A nanobody against a Bacteroidota N-acetyltransferase

The target, an N-acetyltransferase from Bacteroidota: MASINYRSEVLSSDPDTIERLIRSSGFFYENEIPVARSLAEETLQQGEKSGYKFIFAEQDGKTVGYAAYGFVDGTDATYDLYWIAVDDSLRGKGIGKGILLKLIQSLKEENARHLIAETSSLKKYDPTRNFYLKTGFVQQAVLPDFYRLGDDKIFFVLKLNSLTPANS

The starting nanobody (VHH): EVQLVESGGGLVQTGGSLRLSCTASGSPFAIYAFGWYRQVPGTQYELVAGIDLLGRTDYEDSVKGRFTISRDNAKNTLYLQMNSLKPEDTGMYYCAGKKLGRSSLSWGQGTQVTVSS

Backbone model:
Amino acid sequence: MASINYRSEVLSSDPDTIERLIRSSGFFYENEIPVARSLAEETLQQGEKSGYKFIFAEQDGKTVGYAAYGFVDGTDATYDLYWIAVDDSLRGKGIGKGILLKLIQSLKEENARHLIAETSSLKKYDPTRNFYLKTGFVQQAVLPDFYRLGDDKIFFVLKLNSLTPANS
Amino acid sequence: EVQLVESGGGLVQTGGSLRLSCTASGSPFAIYAFGWYRQVPGTQYELVAGIDLLGRTDYEDSVKGRFTISRDNAKNTLYLQMNSLKPEDTGMYYCAGKKLGRSSLSWGQGTQVTVSS
């Protein structure tokens, strides 16, 4: 199997790549695509000043998955995970876990304390919640009926303090 | 930095309607959550209606059923449809936006709404 390479720099082609990955994954709504594209577009224009960060997974010169995350303003080193998406044809091959592990490594090098992921309580998102649990996130809070009746917002937190980079 | 420009305010009689618009430029509209705020003379600013990045809405109790917030990402425009207006709705109305991940608001200049008896 071809090796997976990771990059954090946003390329001019990445807004289109992000749209493809999000649509392909099947877990996201069409109205999320303009937002996800716009985070990358803002970062192309502003660089690090955008406040948004990315990890892209590449295989055979093609981007096959990505994550978008960012600092939570007003906190001591807390970060939100906005999206993690993998090409549907490559799901189940550990690419999503690989992206998350690279993201975690980058956050530890910046002495981040928490990574927050939020998702729905609906059954459609069982695979997403299981992914977070299996990768070390802990469910910390539930806001009942946040999205609509019977559709809660669930907060998952990954604590990063105990995994300080070896050379820091 | 997003720039926000309100329009659509004016003088209207009790029971009338107005539609406020807020046009955004200088930053991608899609990455903002928005709200309409008002300052009634002699009071503090209050959030009247809010809309998040995905179009989910929330309303202050006093305007529920009368006001509707909406966003058109293709036109970079936020709206507030105000129906069944009351003299108590008189005030300066502001569009405000919060960029994803930020805690601070960017504000428009405001548009006056006056509801006469």

The site combines a helical stretch of the target, from N31 to S50, with the strand residues F71, Y82 and W83 and the loop residues G51, Y52 and D73. The nanobody's CDR1 lies along the helical part, with I31 against target S38, L39 and E42, while CDR2 meets N31, E32 and V35. In CDR3, K99 forms a salt bridge with target E42, L100 rests on L39 and Y82, and G101 and S103 hydrogen-bond to D73.

Nanobody numbering is sequential along the chain. All structures and binding effects here come from calculation, with no measurement behind them. Each step is compared with the parent sequence, the best design up to that point.

Step 1. Swapping L54->I in CDR2 along with L100->W and R102->T in CDR3 lowers predicted affinity. I54 keeps the leucine's contacts, and W100 extends to target W83. T102, however, gives up the arginine's hydrogen bond to the target K49 backbone, and nanobody G101 and S103 each lose a bond to D73. A looser CDR3 may be the cost, though the three swaps cannot be separated.

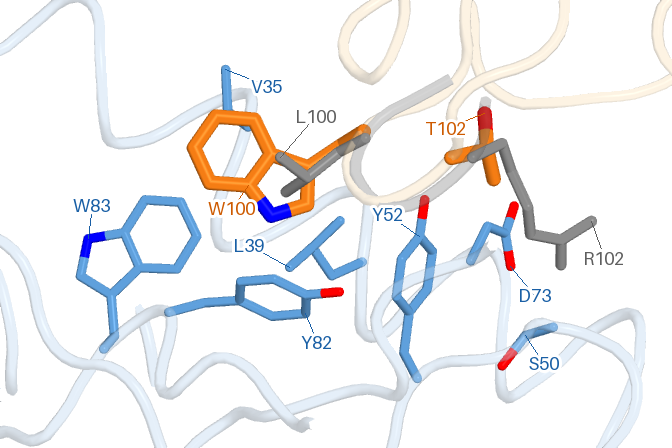
L100->W and R102->T near target L39, D73, Y82 and W83, with old side chains gray, new ones orange and target residues blue. In every panel, a dashed line is a polar contact in that particular model; a bond that most other predictions lack is treated as absent in the text.

Step 2. G101->S in CDR3 leaves predicted affinity about the same. The backbone bond to target D73 survives, and the new hydroxyl can bond to Y82. That gain may only repay the cost of removing water from a polar group. The parent sequence stays.

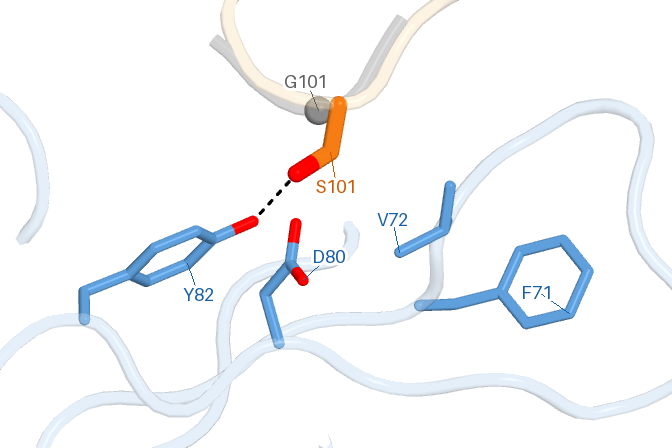
G101->S beside target F71, V72, D80 and Y82.

Step 3. I31->R in CDR1 is far inferior by the score. No reliable bound arrangement emerges, so there are no new contacts to inspect. The isoleucine sits against target S38, L39 and E42, and a long, charged side chain probably fits that spot poorly, even with a glutamate nearby.

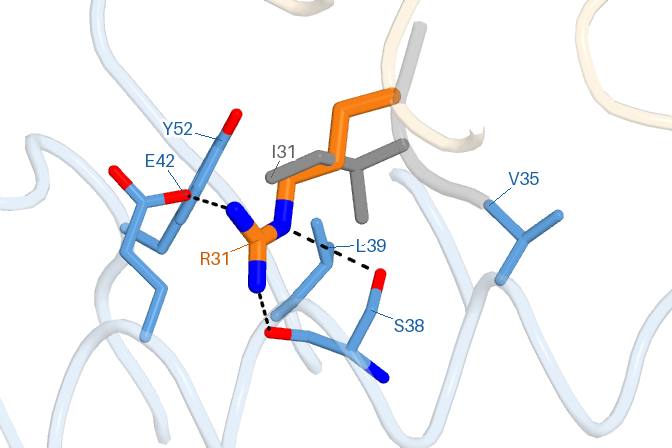
I31->R among target S38, L39, E42 and Y52.

Step 4. With L54->Y in CDR2, predicted affinity is higher. The tyrosine still covers target N31 and E32 and now reaches V35. The backbone bond to N31 goes, as does the contact of nanobody R56 with target Y147, so the ring's broader coverage of the helix seems to outweigh both. This becomes the parent sequence.

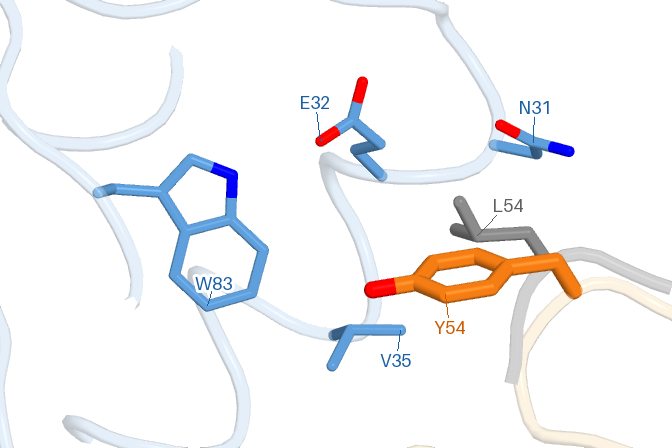
L54->Y with target N31, E32, V35 and W83.

Step 5. R56->Q in CDR2 makes essentially no difference to the score. By now the arginine only grazes target F146 and Y147, and the glutamine finds no lasting partner. The position appears peripheral, and R56 is retained.

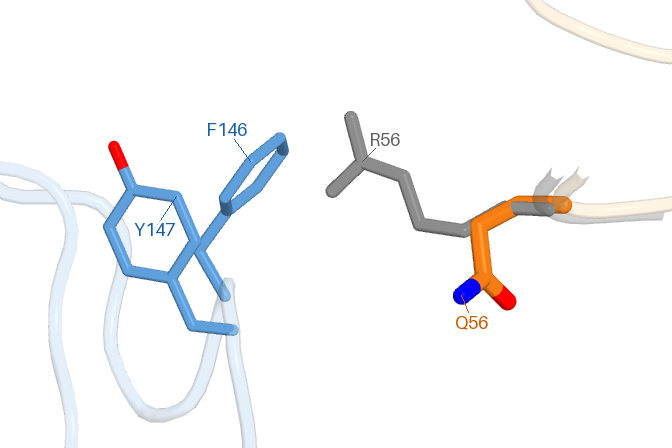
R56->Q near target F146 and Y147.

Step 6. L100->F in CDR3 is predicted to stabilize the complex. The ring keeps the contacts with target L39 and Y82 and the backbone bond to Y52, and adds V35 and W83, plausibly filling this hydrophobic pocket better. Nanobody R102 trades a bond to the target S50 backbone for one to the F71 backbone and a salt bridge with D73, while G101 loses its D73 bond and I31 its contact with Y52. F100 is carried forward.

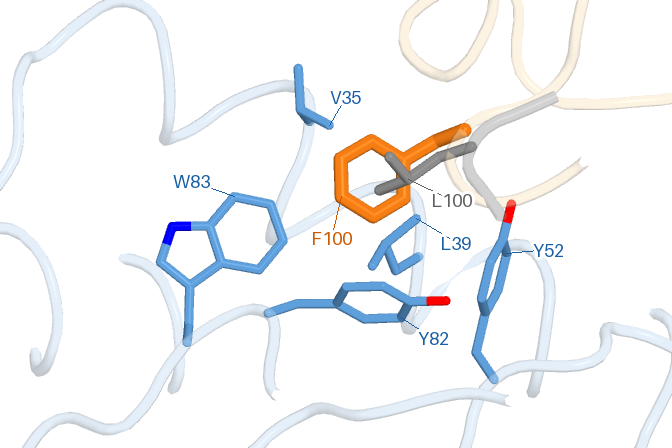
L100->F among target V35, L39, Y52, Y82 and W83.

Step 7. Y54->T in CDR2, combined with F100->M and S103->I in CDR3, gives much lower predicted affinity. T54 regains the backbone bond to target N31 but leaves E32 and V35, and M100 also lets go of V35. I103 touches D73 without hydrogen bonding, and nanobody R102 loses its links to F71 and D73. Both packing and polar contacts suffer, and no single swap can be blamed.

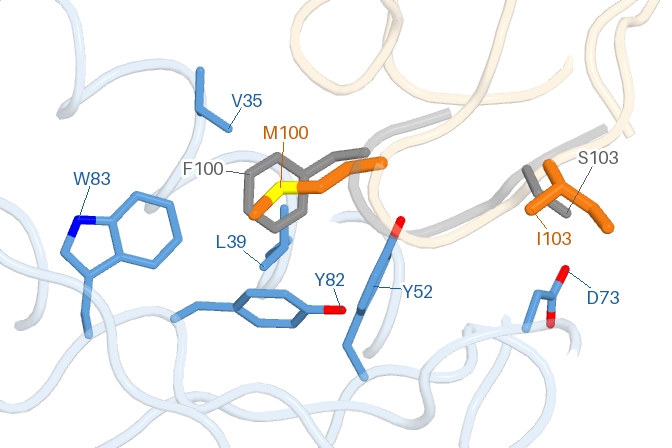
F100->M and S103->I with target V35, L39, D73, Y82 and W83.

Step 8. I31->V in CDR1 is inferior by the score. Valine, one carbon smaller, keeps target S38 and touches Y52 but no longer reaches L39 or E42. Nanobody P28 picks up target Q45 and F100 picks up Y52, apparently too little to make up for the thinner packing on the helix.

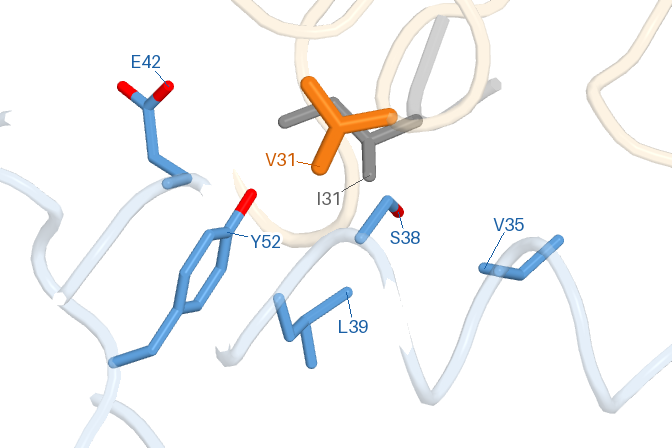
I31->V beside target S38, L39, E42 and Y52.

Step 9. G26->H and S27->Y in CDR1, with R102->N in CDR3, are predicted to destabilize the complex severely. H26 takes over the hydrogen bond that S27 made to target E42, and Y27 lies on Q45. N102 loses the F71 bond and the D73 salt bridge, and nanobody S103 loses its bonds to D73. The CDR3 losses are a likely cause, though the CDR1 swaps may contribute.

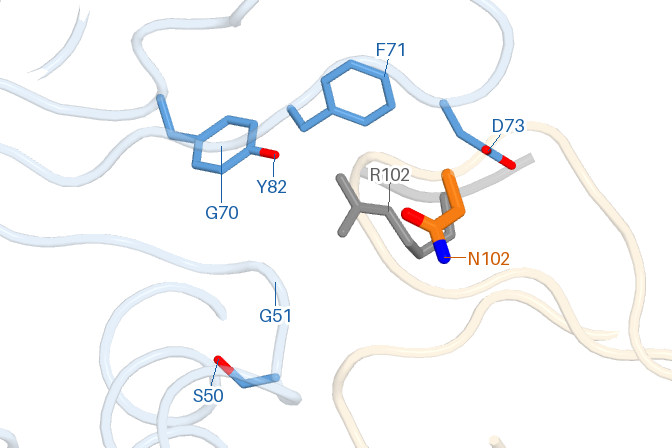
R102->N near target G51, F71, D73 and Y82.

Step 10. I31->L in CDR1, L53->A in CDR2 and G101->A in CDR3 together raise predicted affinity. L31 keeps target S38, L39 and E42, adds Y52 and forms a backbone bond to S38. A101 settles on Y82, whereas A53 largely withdraws from V35. Nanobody P28 gains target S38 and E41, and R102 gains G51 but loses its D73 salt bridge, while K99 loses its S50 bond and its packing on E42. Closer seating of CDR1 may explain the gain, but the credit belongs to the set, and all three enter the parent sequence.

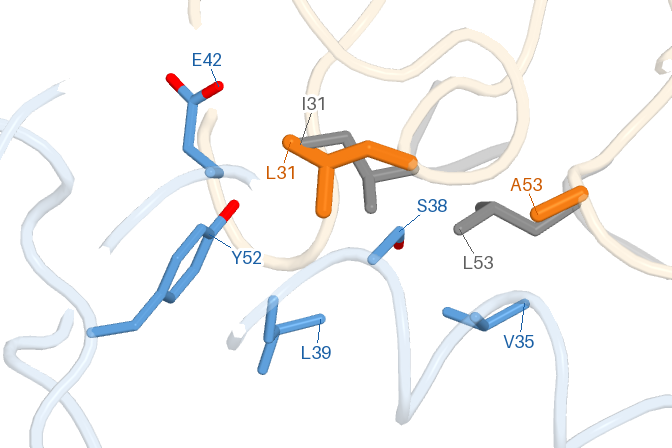
I31->L and L53->A with target V35, S38, L39, E42 and Y52.

Step 11. Predicted affinity is lower after S27->G in CDR1. The hydrogen bond to target E42 disappears, nanobody P28 comes off S38 and E41, and A30 comes off P34. New contacts from L31 to target V35 and from K99 to E42 do not compensate. The serine probably helps hold the loop in place, which a flexible glycine cannot do.

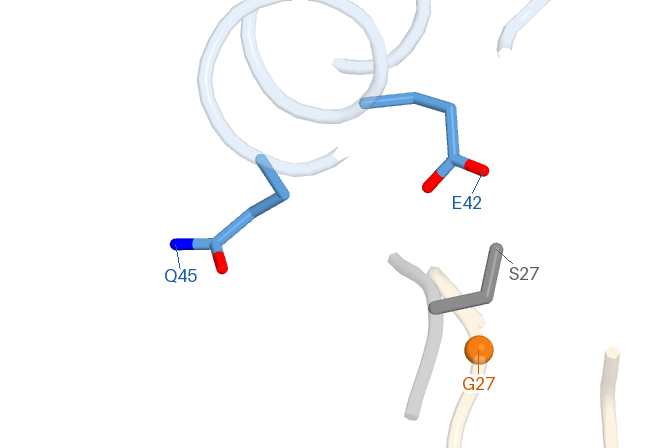
S27->G near target E42 and Q45.

Step 12. S103->R in CDR3 is about level with the parent sequence by the score. The backbone bond to target D73 remains, and packing replaces the serine's side-chain bond. No salt bridge appears, despite the opposite charges, and S103 stays.

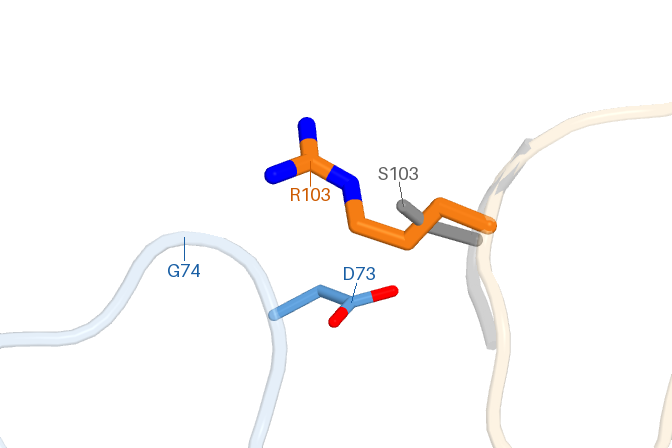
S103->R beside target D73 and G74.

Step 13. S27->R in CDR1, with R102->N and S103->I in CDR3, is far inferior by the score. The complex cannot be modelled with confidence. The swaps remove side chains that bond to target E42, to the G51 and F71 backbone and to D73, but their separate effects are unknown.

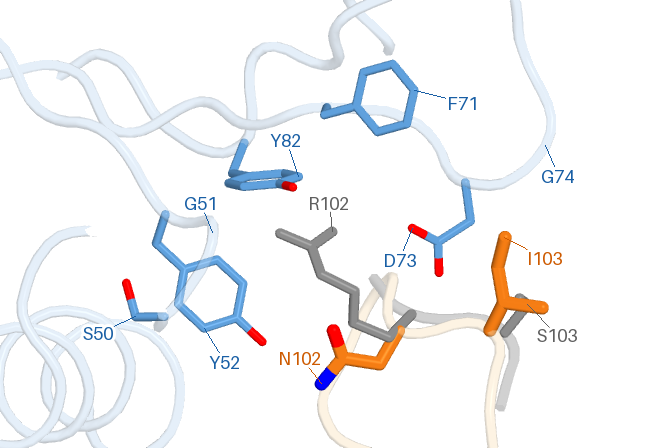
R102->N and S103->I overlaid on the parent pose, near target G51, F71 and D73.

Step 14. R102->Y in CDR3 sharply lowers predicted affinity. No dependable docking is found. In the parent sequence, the arginine lies on target G51 and bonds to the backbone of G51 and F71. A rigid ring with a single hydroxyl presumably cannot reproduce that arrangement.

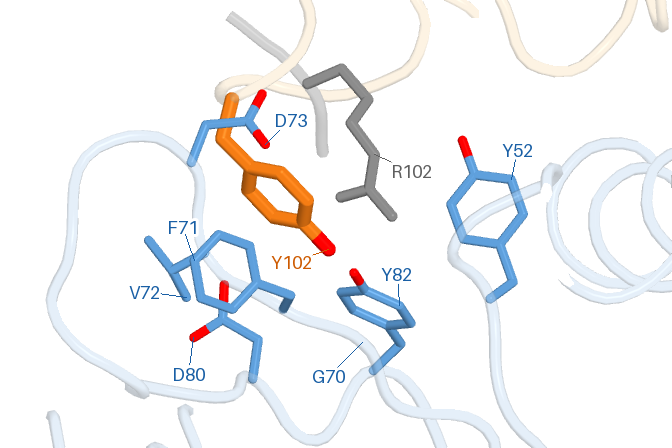
R102->Y overlaid on the parent pose, among target Y52, F71, D73 and Y82.

Step 15. R102->T is likewise predicted to destabilize the complex greatly. The nanobody's placement is again uncertain. Since a small polar residue fares as poorly as a large aromatic one, the position seems to need arginine's combination of reach and hydrogen-bond donors.

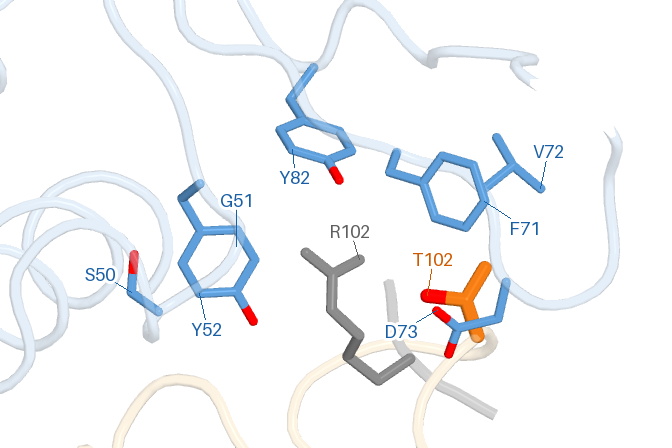
R102->T overlaid on the parent pose, near target G51, F71 and D73.

Step 16. For S27->T and A30->S in CDR1 with K99->R in CDR3, predicted affinity is much lower. R99 keeps the salt bridge to target E42 and adds bonds to Y52 and the S50 backbone, and S30 still touches P34. But T27 loses the bond to E42, and nanobody P28 lifts off S38, E41 and E42. The extra bonds apparently cannot offset a displaced CDR1, whichever swap displaces it.

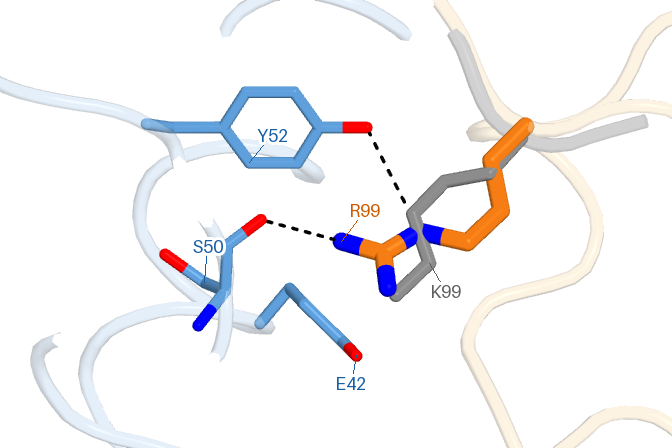
K99->R with target E42, S50 and Y52.

Step 17. F100->M in CDR3, this time alone, is far inferior by the score. It yields no trustworthy bound structure. Methionine is hydrophobic, but its thin, flexible chain probably cannot match the ring's fit among target V35, L39, Y82 and W83, consistent with the lost V35 contact in step 7.

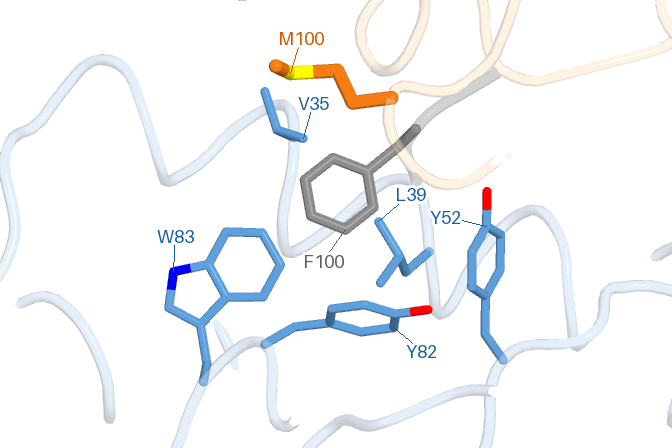
F100->M overlaid on the parent pose, among target V35, L39, Y82 and W83.

The best design is the one from step 10, carrying I31->L, L53->A, L54->Y, L100->F and G101->A. It is far superior to the start by the score, and its interface is modelled with confidence.

Its sequence: EVQLVESGGGLVQTGGSLRLSCTASGSPFALYAFGWYRQVPGTQYELVAGIDAYGRTDYEDSVKGRFTISRDNAKNTLYLQMNSLKPEDTGMYYCAGKKFARSSLSWGQGTQVTVSS

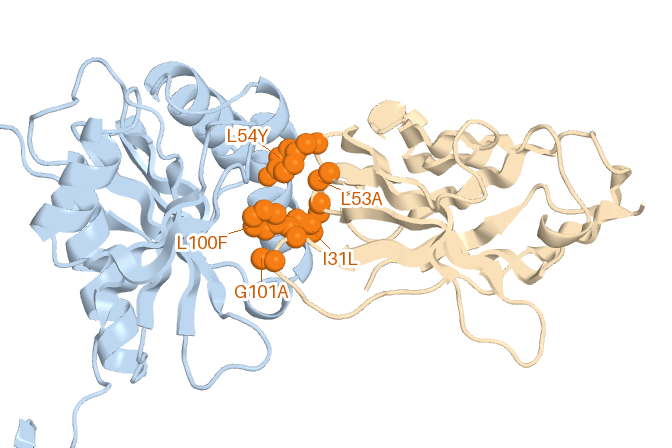
The final complex, with the target pale blue, the nanobody pale orange and side chains that differ from the start as orange spheres.

The predictions favor a binder that covers the target's hydrophobic patch and secures its edges with hydrogen bonds. Phenylalanine at nanobody position 100 suits the pocket of target V35, L39, Y82 and W83, and tyrosine at 54 covers N31, E32 and V35. Position 31 favors a leucine-sized aliphatic side chain against target S38, L39 and E42. Around this core, nanobody R102 bonds to the target backbone at G51 and F71, S27 and K99 engage E42, and the backbone at 103 holds D73.

Nanobody positions 56, 101 and 103 tolerate some change, and alanines at 53 and 101 are supported only in combination with L31. The predictions argue against arginine or valine at 31, methionine at 100, and replacing R102 or S27. They also give little reward for an added polar contact when the packing of CDR1 against the helix is lost.